# Substitutions in an antibody against a bacterial DUF86 protein

The surface that this antibody covered on its target, a bacterial DUF86 domain-containing protein, was largely helical. It combined exposed aromatic and aliphatic side chains with lysines, arginines and several acidic residues.

Target sequence: MLRYNKDKVSKLIFEMQKALNRLDSISKIEKEEFLSNPDKIDSAKYNFILAIESAIDICNHTISHNGFRPPQDYADTFKVLAEQGILQEDFVNNLRNMVKFRNRLLFDFKK

Starting antibody Fv, with heavy (HC) and light (LC) variable domains: VH: QVQLQESGAEVMKPGASVKISCKATGYTFVISFMEWMKQRPGGGLEYIGEIIPILNNIYYNEKFKGKATFTADTSSNTAYMQLSSLTSEDSAVYYCARDQDSRQYWGQGTTLTVSS VL: DIELTQSPATLSVTPGDSVSLSCRASQSILDYLHWYQQKSHEPPRLLIKYANQLVSGIPSRFSGSGSGTDFTLSINSVETEDFGMYFCGQDYGLTITFGGGTKLEIK

Backbone model:
């Protein structure tokens, strides 16, 4: 049985949903208009980061509340849950790609 | 089925520029990483960098900054790499690869020969 | 950059032999180590992802092990089609790097 604080997880899901709703709005912009607008591109990047970080925070919350091994980095968060049988290995590989995507977006913001 | 088709072999003179293409089919091009690799004769693989087409997010390996320039045309699902100020050191096979599957899919390679 | 050191540089074997190829990282890369095969005039072919996950369509005689800094690719009962170059590659860091390769050749 997984232990977690329902109020904290609900807040993280809400933040994730808010970021996803903004991305959905951005996705309706015509492709050429979007690609020519740096402000809209930056907004999309920011909301991807927020959504991904919310997912990571939910996983970290679960890890800490169940006494699982501490992860070494963000992507290791998902491996910890796979070790406990909570996530499938193929799904973990998809989530690792999501974290790589987030890390590339953060590097771009250092400009 | 995922397929990466590169442009044909190039023979170039020193100081010129060349643009190599990689056309992607069988997956969602705009949201996937497209990576570029260099392999000199008898040598190992070198990572040049990558692009995420939809976000125009680009990373260059420091060794290739100023040498390589990445672009993408999302309407034709084609990534491009331009190599500038060519020297004999640029003679190599160049591959595009899809990162999302730990580089399971590679282009067939583009041979670049730089000679005077 | 994270350096990957492959050994041996060349491995001469007879078909039917079992072999192990080594890849050592200059720092921990967890399990972000992938193994590739390359034959002459062909692009690399992914064999093993994330240290030990066999790629669909790759024969079960290939296996991978290790984590952190020390990784091994094993081929049980080498077949004639297995001769060629083998590279390890890591994508733990921002800059992807590859080992120098191990040539598997017929004895």
């Amino acid at each position: 049985m997984l232990r977690y604080n329902k109020d904290k997880v609900s807040k993280l899901i809400f933040e994730m949903q808010k970021a996803l709703n903004r991305l959905d709005s951005i996705s309706k912009i015509e492709k050429e208009e979007f690609l020519s607008n740096p402000d809209k591109i930056d907004s999309a990047k920011y909301n991807f980061i927020l959504a991904i970080e919310s997912a990571i925070d939910i996983c970290n919350h679960t890890i800490s509340h169940n006494g699982f091994r501490p992860p070494q980095d963000y992507a290791d968060t998902f491996k910890v849950l796979a070790e406990q049988g909570i996530l499938q290995e193929d799904f973990v590989n998809n989530l690792r790609n999501m974290v790589k995507f987030r890390n590339r977006l953060l590097f771009d913001f250092k400009k | 089925q995922v397929q990466l088709q590169e442009s044909g072999a190039e023979v170039m003179k020193p100081g010129a520029s060349v643009k190599i293409s990689c056309k992607a089919t069988g997956y969602t091009f705009v949201i996937s990483f497209m990576e570029w690799m260099k392999q000199r004769p008898g040598g190992g693989l070198e990572y040049i960098g990558e692009i995420i087409p939809i976000l125009n997010n680009i990373y260059y390996n420091e060794k290739f900054k100023g040498k390589a320039t990445f672009t993408a045309d999302t309407s034709s699902n084609t990534a491009y790499m331009q190599l500038s100020s060519l020297t004999s050191e640029d003679s190599a096979v160049y591959y595009c690869a899809r990162d999302q599957d730990s580089r399971q899919y590679w282009g067939q390679g583009t041979t670049l020969t730089v000679s005077s | 950059d994270i350096e990957l050191t492959q050994s041996p540089a060349t491995l001469s074997v007879t078909p039917g032999d079992s072999v192990s190829l080594s890849c050592r990282a200059s720092q921990s890369i967890l399990d972000y180590l992938h193994w590739y095969q390359q034959k002459s005039h062909e692009p690399p072919r992914l064999l093993i992802k994330y240290a030990n996950q066999l790629v669909s369509g790759i024969p079960s005689r290939f296996s991978g092990s290790g984590s952190g800094t020390d990784f091994t690719l094993s081929i049980n009962s080498v077949e004639t089609e297995d001769f060629g170059m083998y590279f390890c590659g890591q994508d733990y860091g921002l800059t992807i790097t590859f080992g120098g390769g191990t040539k598997l050749e017929i004895k």

Numbering is sequential along each chain. All structures and binding effects here were computed, and confirming them would take experiments.

In the starting model, HC CDR-H2 lay against the target's Phe48, Phe101 and Leu105, while HC Glu50 and Asp99 paired with target Arg104 and Lys100. The LC reached target Lys79, Glu89, Asn93 and Arg96, as well as Arg104 and Phe107. Each mutant was made from, and compared with, the best design so far, called the incumbent.

## HC D99G and LC L94S

This mutant ranked lower than the starting design. HC Asp99 in CDR-H3 had formed a salt bridge with target Lys100, and LC Leu94 in CDR-L3 had rested on target Arg104 and Phe107, its backbone hydrogen-bonding to the arginine. Glycine removed a charge and serine removed nonpolar surface. Either could have mattered, but the mutant could not be placed reliably on the target.

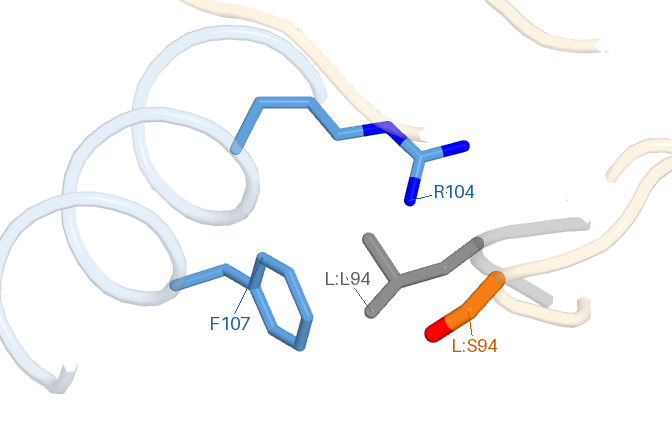
LC L94S is shown with the old side chain in gray, the new one in orange, and target Arg104 and Phe107 in blue. Throughout, dashed lines are the polar contacts of just the one model drawn; the text follows the consensus of the predictions, so the two can differ.

## HC I52V, HC Y59R and LC Y50H

Together these substitutions were predicted to diminish binding. In CDR-H2, HC Ile52 had touched target Phe101 and HC Tyr59 had touched target Phe107; in CDR-L2, LC Tyr50 had lain against target Asn93 and Arg96. Valine and histidine offered less packing surface, and arginine added positive charge near a basic patch. The modelled arrangement was too uncertain to single out a cause.

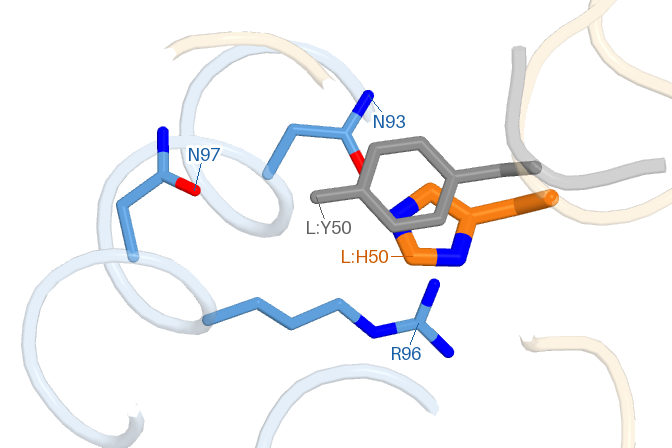
LC Y50H appears with target Asn93, Arg96 and Asn97.

## LC Y50N

On its own, LC Y50N was predicted to destabilize the complex, and no dependable binding geometry emerged. Tyrosine's broad ring can support the flat amide and guanidinium groups of side chains like target Asn93 and Arg96. The much smaller asparagine probably could not replace that surface.

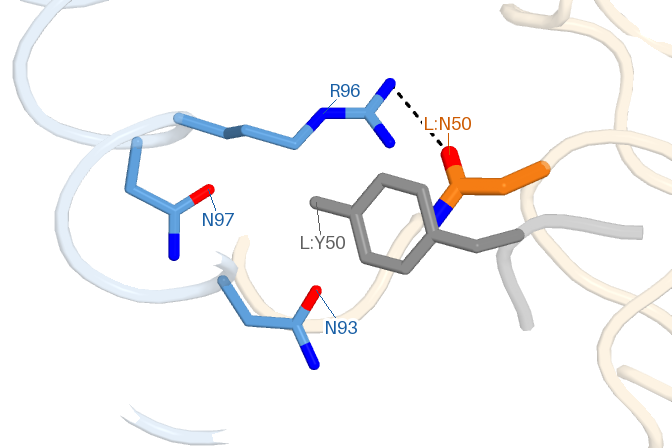
LC Y50N is drawn beside target Asn93, Arg96 and Asn97.

## HC L55F, LC Y50L and LC I96T

The triple mutant was predicted to bind more weakly. HC Leu55 in CDR-H2 had nestled among target Lys45, Phe48, Phe101 and Leu105, whereas LC Ile96 in CDR-L3 had only grazed target Lys100. The new contacts could not be established. Losing the LC Tyr50 ring again was a plausible cause, leaving the effects of the other substitutions unknown.

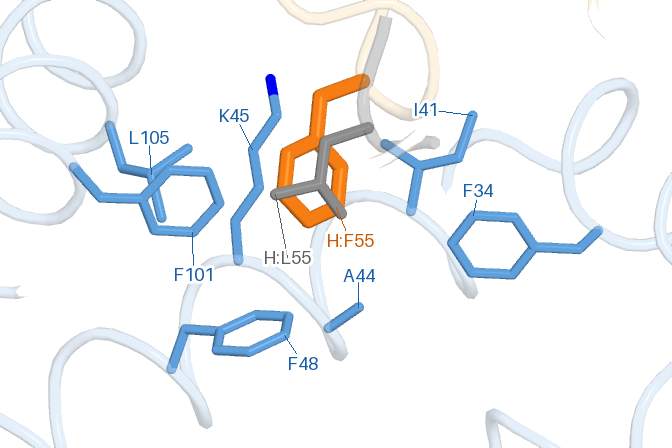
HC L55F is shown among target Phe34, Ile41, Ala44, Lys45, Phe48, Phe101 and Leu105.

## HC N57T

HC N57T ranked higher and became the incumbent. Asparagine at this CDR-H2 position had packed only against target Asp108; threonine kept that contact and also reached target Arg104 and Leu105. Its compact branch, bearing a methyl and a hydroxyl, apparently suited a spot where nonpolar and charged groups met.

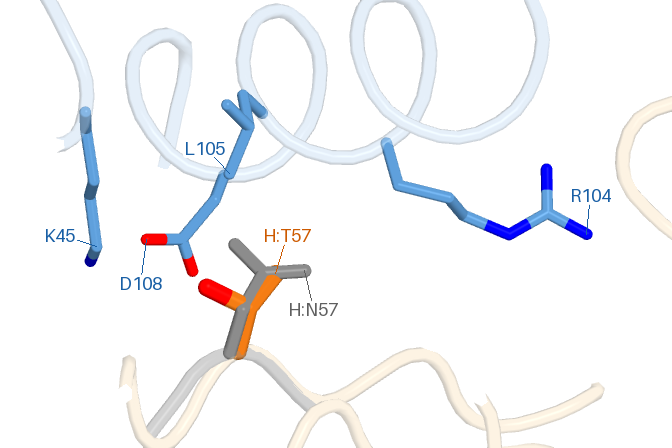
HC N57T is seen with target Lys45, Arg104, Leu105 and Asp108.

## HC E50D, HC Y59H and LC Y92N

This combination was predicted to boost binding greatly, and all of it was carried forward. In CDR-H2, the shorter HC Asp50 preserved the salt bridge to target Arg104, while HC His59 retained target Phe107 and added packing against that arginine. In CDR-L3, LC Tyr92 had brushed target Asp73, but asparagine made no lasting contact.

Elsewhere, HC Tyr47 gained a hydrogen bond to target Arg104, although LC Leu94 stopped packing against it. LC Tyr32 hydrogen-bonded to target Asp73, and LC Leu30 met target Asp76. A better fit around Arg104 may have helped, but no substitution could be credited individually.

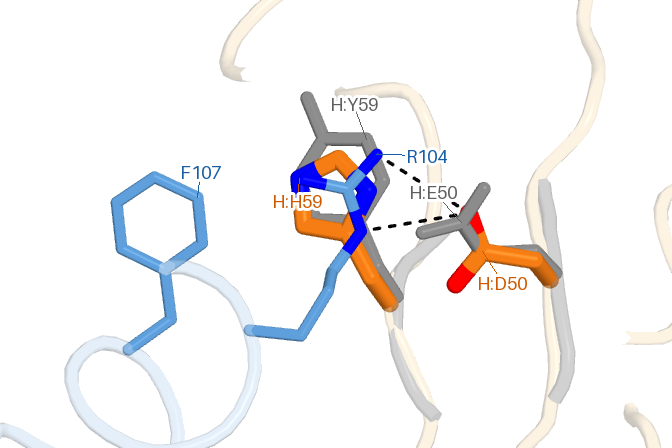
HC Y59H and E50D are shown with target Arg104 and Phe107.

## HC I54L, HC I58D and LC Y32R

A large predicted loss of binding followed these substitutions. In CDR-H2, HC Leu54 lost isoleucine's contact with target Phe34, while position 58 kept its backbone hydrogen bond to target Lys111. In CDR-L1, LC Arg32 replaced tyrosine's hydrogen bond and packing at target Asp73 with a salt bridge, but also approached the like-charged target Arg96.

The HC Glu35 salt bridge and LC Asp91 packing at target Lys100 disappeared, as did the HC Tyr47 hydrogen bond. Repulsion and these wider losses may have outweighed the new ion pair.

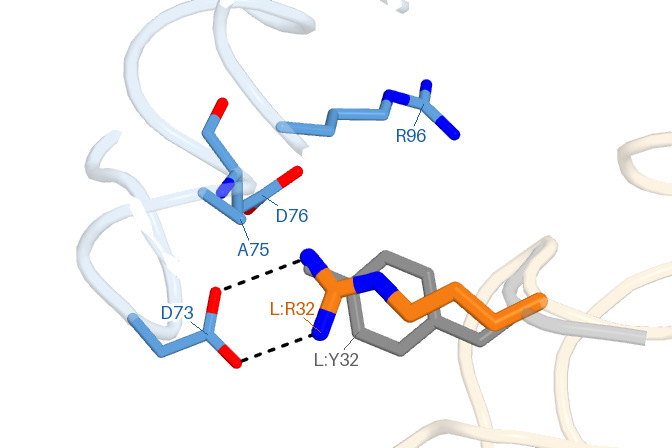
LC Y32R appears with target Asp73, Ala75, Asp76 and Arg96.

## HC S102G

Predicted binding was essentially unchanged by HC S102G, and the incumbent stayed. Neither serine nor glycine at this CDR-H3 position contacted the target consistently, so removing the side chain seemed to cost little.

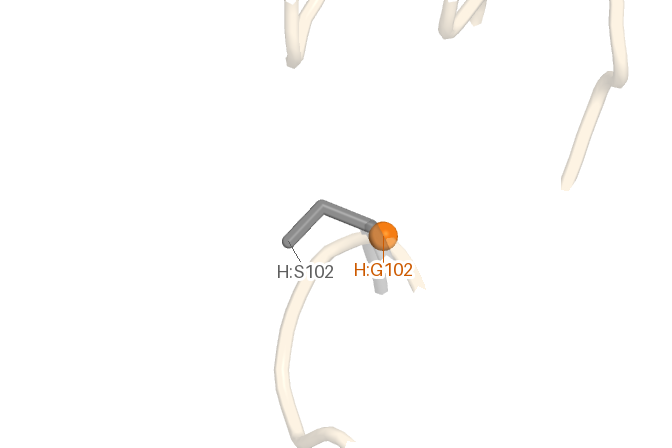
HC S102G is shown with no target residue near enough to draw.

## HC I54L and HC T57L

This pair ranked far lower. HC Leu54 maintained the contact with target Phe34 this time. HC Leu57 touched target Leu105 and Asp108 but, unlike threonine, missed Arg104. The HC Ile58 backbone bond to target Lys111 and LC Leu30 packing against target Asp76 also vanished. Leucine may have been too bulky at position 57, although I54L could have contributed.

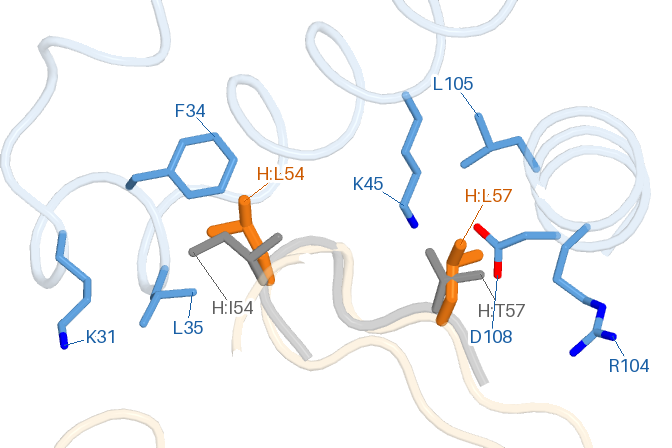
HC T57L and I54L are drawn with target Lys31, Phe34, Leu35, Lys45, Arg104, Leu105 and Asp108.

## LC K49N

This framework substitution was predicted to destabilize the complex. Lysine and asparagine both only skimmed target Asn93, so local contacts did not explain the result. HC Tyr47 lost its bond to target Arg104 and LC Leu30 left target Asp76, suggesting an indirect shift in the interface.

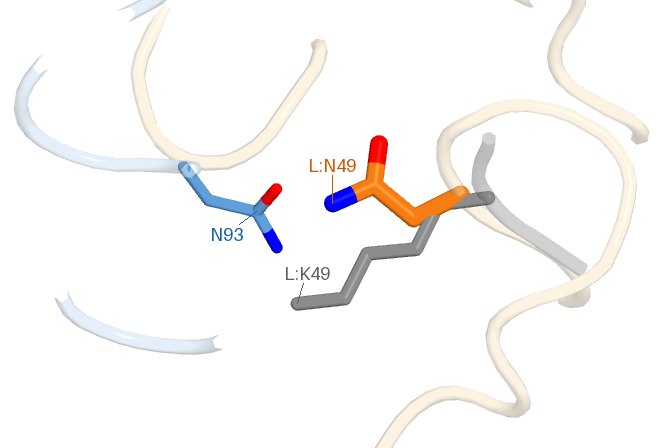
LC K49N is shown next to target Asn93.

## HC T28D and HC I31F

With these CDR-H1 substitutions, the antibody was predicted to bind more weakly. Neither position engaged the target steadily before or afterward. The added charge or bulk might have altered the loop, but the contacts offered no explanation.

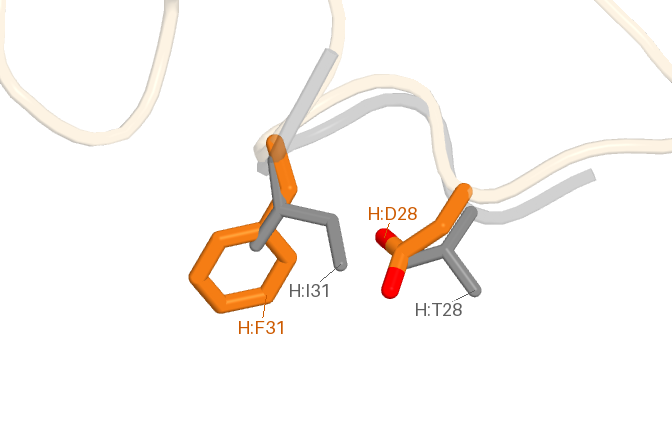
HC I31F and T28D appear without target residues, none being close enough.

## HC T57G

HC T57G was predicted to diminish binding sharply. Threonine had packed against target Arg104, Leu105 and Asp108; glycine kept only a faint touch on Asp108. HC Leu55 picked up Leu105, but HC Phe33 and Glu35 lost their contacts with target Lys100, and HC Tyr47 its bond to Arg104. Threonine, the only residue tried here that reached Arg104, may have helped seat the surrounding interface.

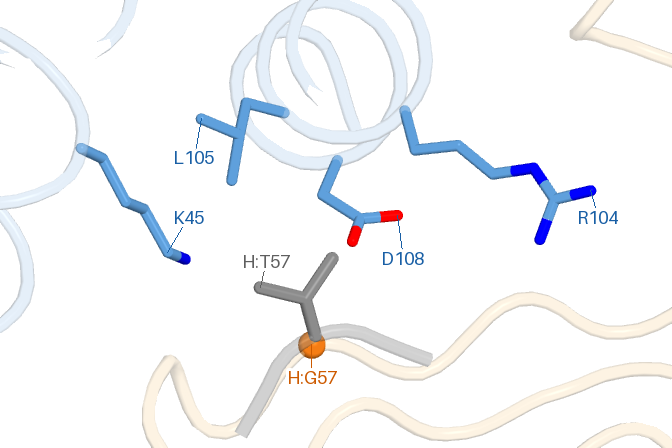
HC T57G is seen with target Lys45, Arg104, Leu105 and Asp108.

## LC L30P and LC Q53N

The mutant ranked far below the incumbent. LC Leu30 in CDR-L1 had covered target Gln72 and Asp76, whereas proline scarcely reached target Asp73. LC Gln53 in CDR-L2 had hydrogen-bonded to target Glu89 and Asn93, and asparagine, one methylene shorter, merely grazed them.

LC Tyr32 shifted its packing from target Asp73 to Ala75. The HC Glu35 salt bridge and an LC Gly93 backbone bond to target Arg104 were lost too. Shorter reach and proline's backbone constraint were both plausible causes.

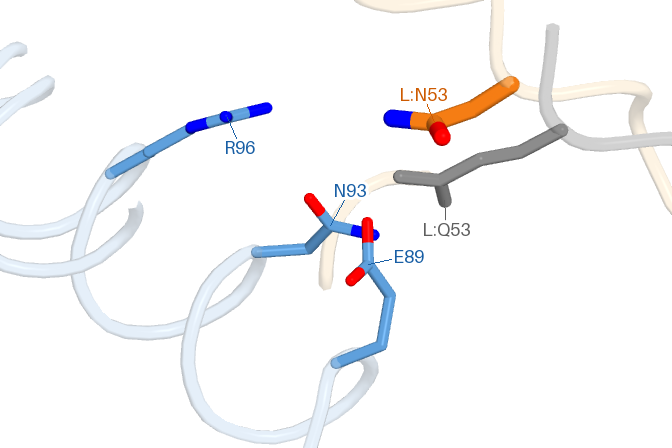
LC Q53N is drawn with target Glu89, Asn93 and Arg96.

## HC F33V, HC D99L and LC Y50F

These substitutions were predicted to destabilize the complex severely, leaving its geometry unresolved. HC Phe33 in CDR-H1 had spanned target Lys100, Phe101 and Arg104, a reach that valine was unlikely to match. HC Asp99 had only brushed target Asn97 in this incumbent, though leucine removed a negative charge from a basic neighborhood. LC Phe50 kept the ring that had faced target Asn93 and Arg96 but lacked its hydroxyl. Their separate effects remained unknown.

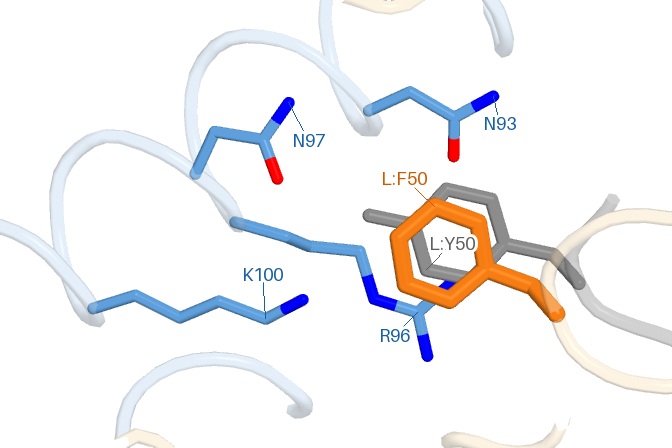
LC Y50F appears with target Asn93, Arg96, Asn97 and Lys100.

## HC V30G and HC L55F

This mutant was predicted to bind more tightly and became the incumbent. HC position 30 in CDR-H1 made no persistent contact as valine or glycine. HC Phe55 lacked leucine's backbone hydrogen bond to target Lys45, but kept the packing against Lys45, Phe48 and Phe101 and extended it to Ile41, Ala44 and Leu105. HC Thr57 gained a hydrogen bond to target Asp108, while HC Ile58 and His59 released target Lys111 and Phe107, respectively.

The larger ring probably filled this hydrophobic patch better, although V30G may have contributed. L55F had earlier ranked lower alongside LC Y50L and I96T, illustrating how little a combined result says about one substitution.

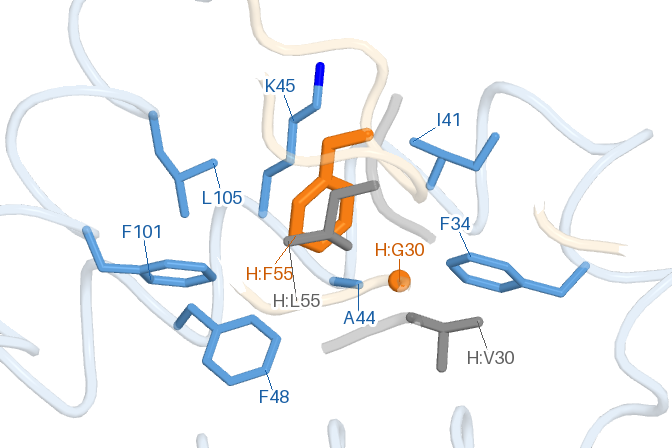
HC L55F and V30G are shown with target Phe34, Ile41, Ala44, Lys45, Phe48, Phe101 and Leu105.

## The final design and what the target wanted

The best design carried HC V30G, E50D, L55F, N57T and Y59H, plus LC Y92N. It ranked far higher than the start, with a confidently modelled interface.

Final sequence: VH: QVQLQESGAEVMKPGASVKISCKATGYTFGISFMEWMKQRPGGGLEYIGDIIPIFNTIHYNEKFKGKATFTADTSSNTAYMQLSSLTSEDSAVYYCARDQDSRQYWGQGTTLTVSS VL: DIELTQSPATLSVTPGDSVSLSCRASQSILDYLHWYQQKSHEPPRLLIKYANQLVSGIPSRFSGSGSGTDFTLSINSVETEDFGMYFCGQDNGLTITFGGGTKLEIK

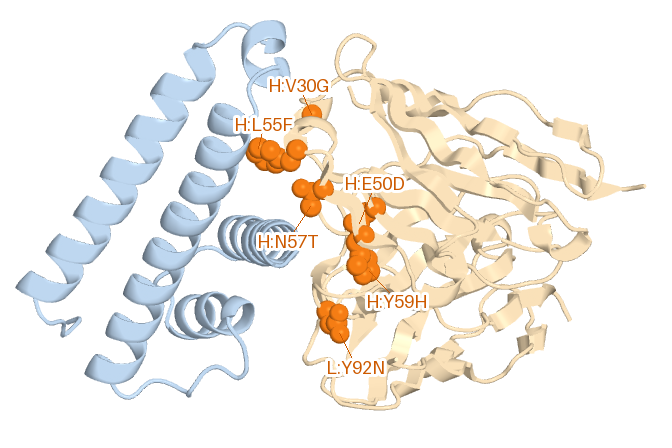
The final complex shows the target in pale blue, the binder in pale orange, and side chains differing from the start as orange spheres.

The predictions favored surrounding target Arg104 with an acid at HC 50, a hydrogen-bonding tyrosine at HC 47, and packing from HC Phe33, Thr57 and His59. Target Lys100 was met by the carboxylates of HC Glu35, HC Asp99 and LC Asp91, although HC Arg103 remained a nearby like charge. The hydrophobic patch around target Phe48 and Phe101 took an aromatic ring at HC 55, flanked by isoleucines at HC 52 and 54.

On the LC, the favored designs kept Tyr50 against target Asn93 and Arg96, Asp31 paired with Arg96, and Gln53 reaching Glu89 and Asn93. LC Leu30 and Tyr32 covered the target's Gln72, Asp73 and Asp76.

Single substitutions gave the clearest predicted warnings: avoid glycine at HC 57 and asparagine at LC 49 or 50. Combined mutants argued more tentatively against leucine at HC 54 or 57, shrinking HC Phe33 or LC Gln53, proline at LC 30, removing the HC Asp99 charge, and placing positive charge beside the target's arginines.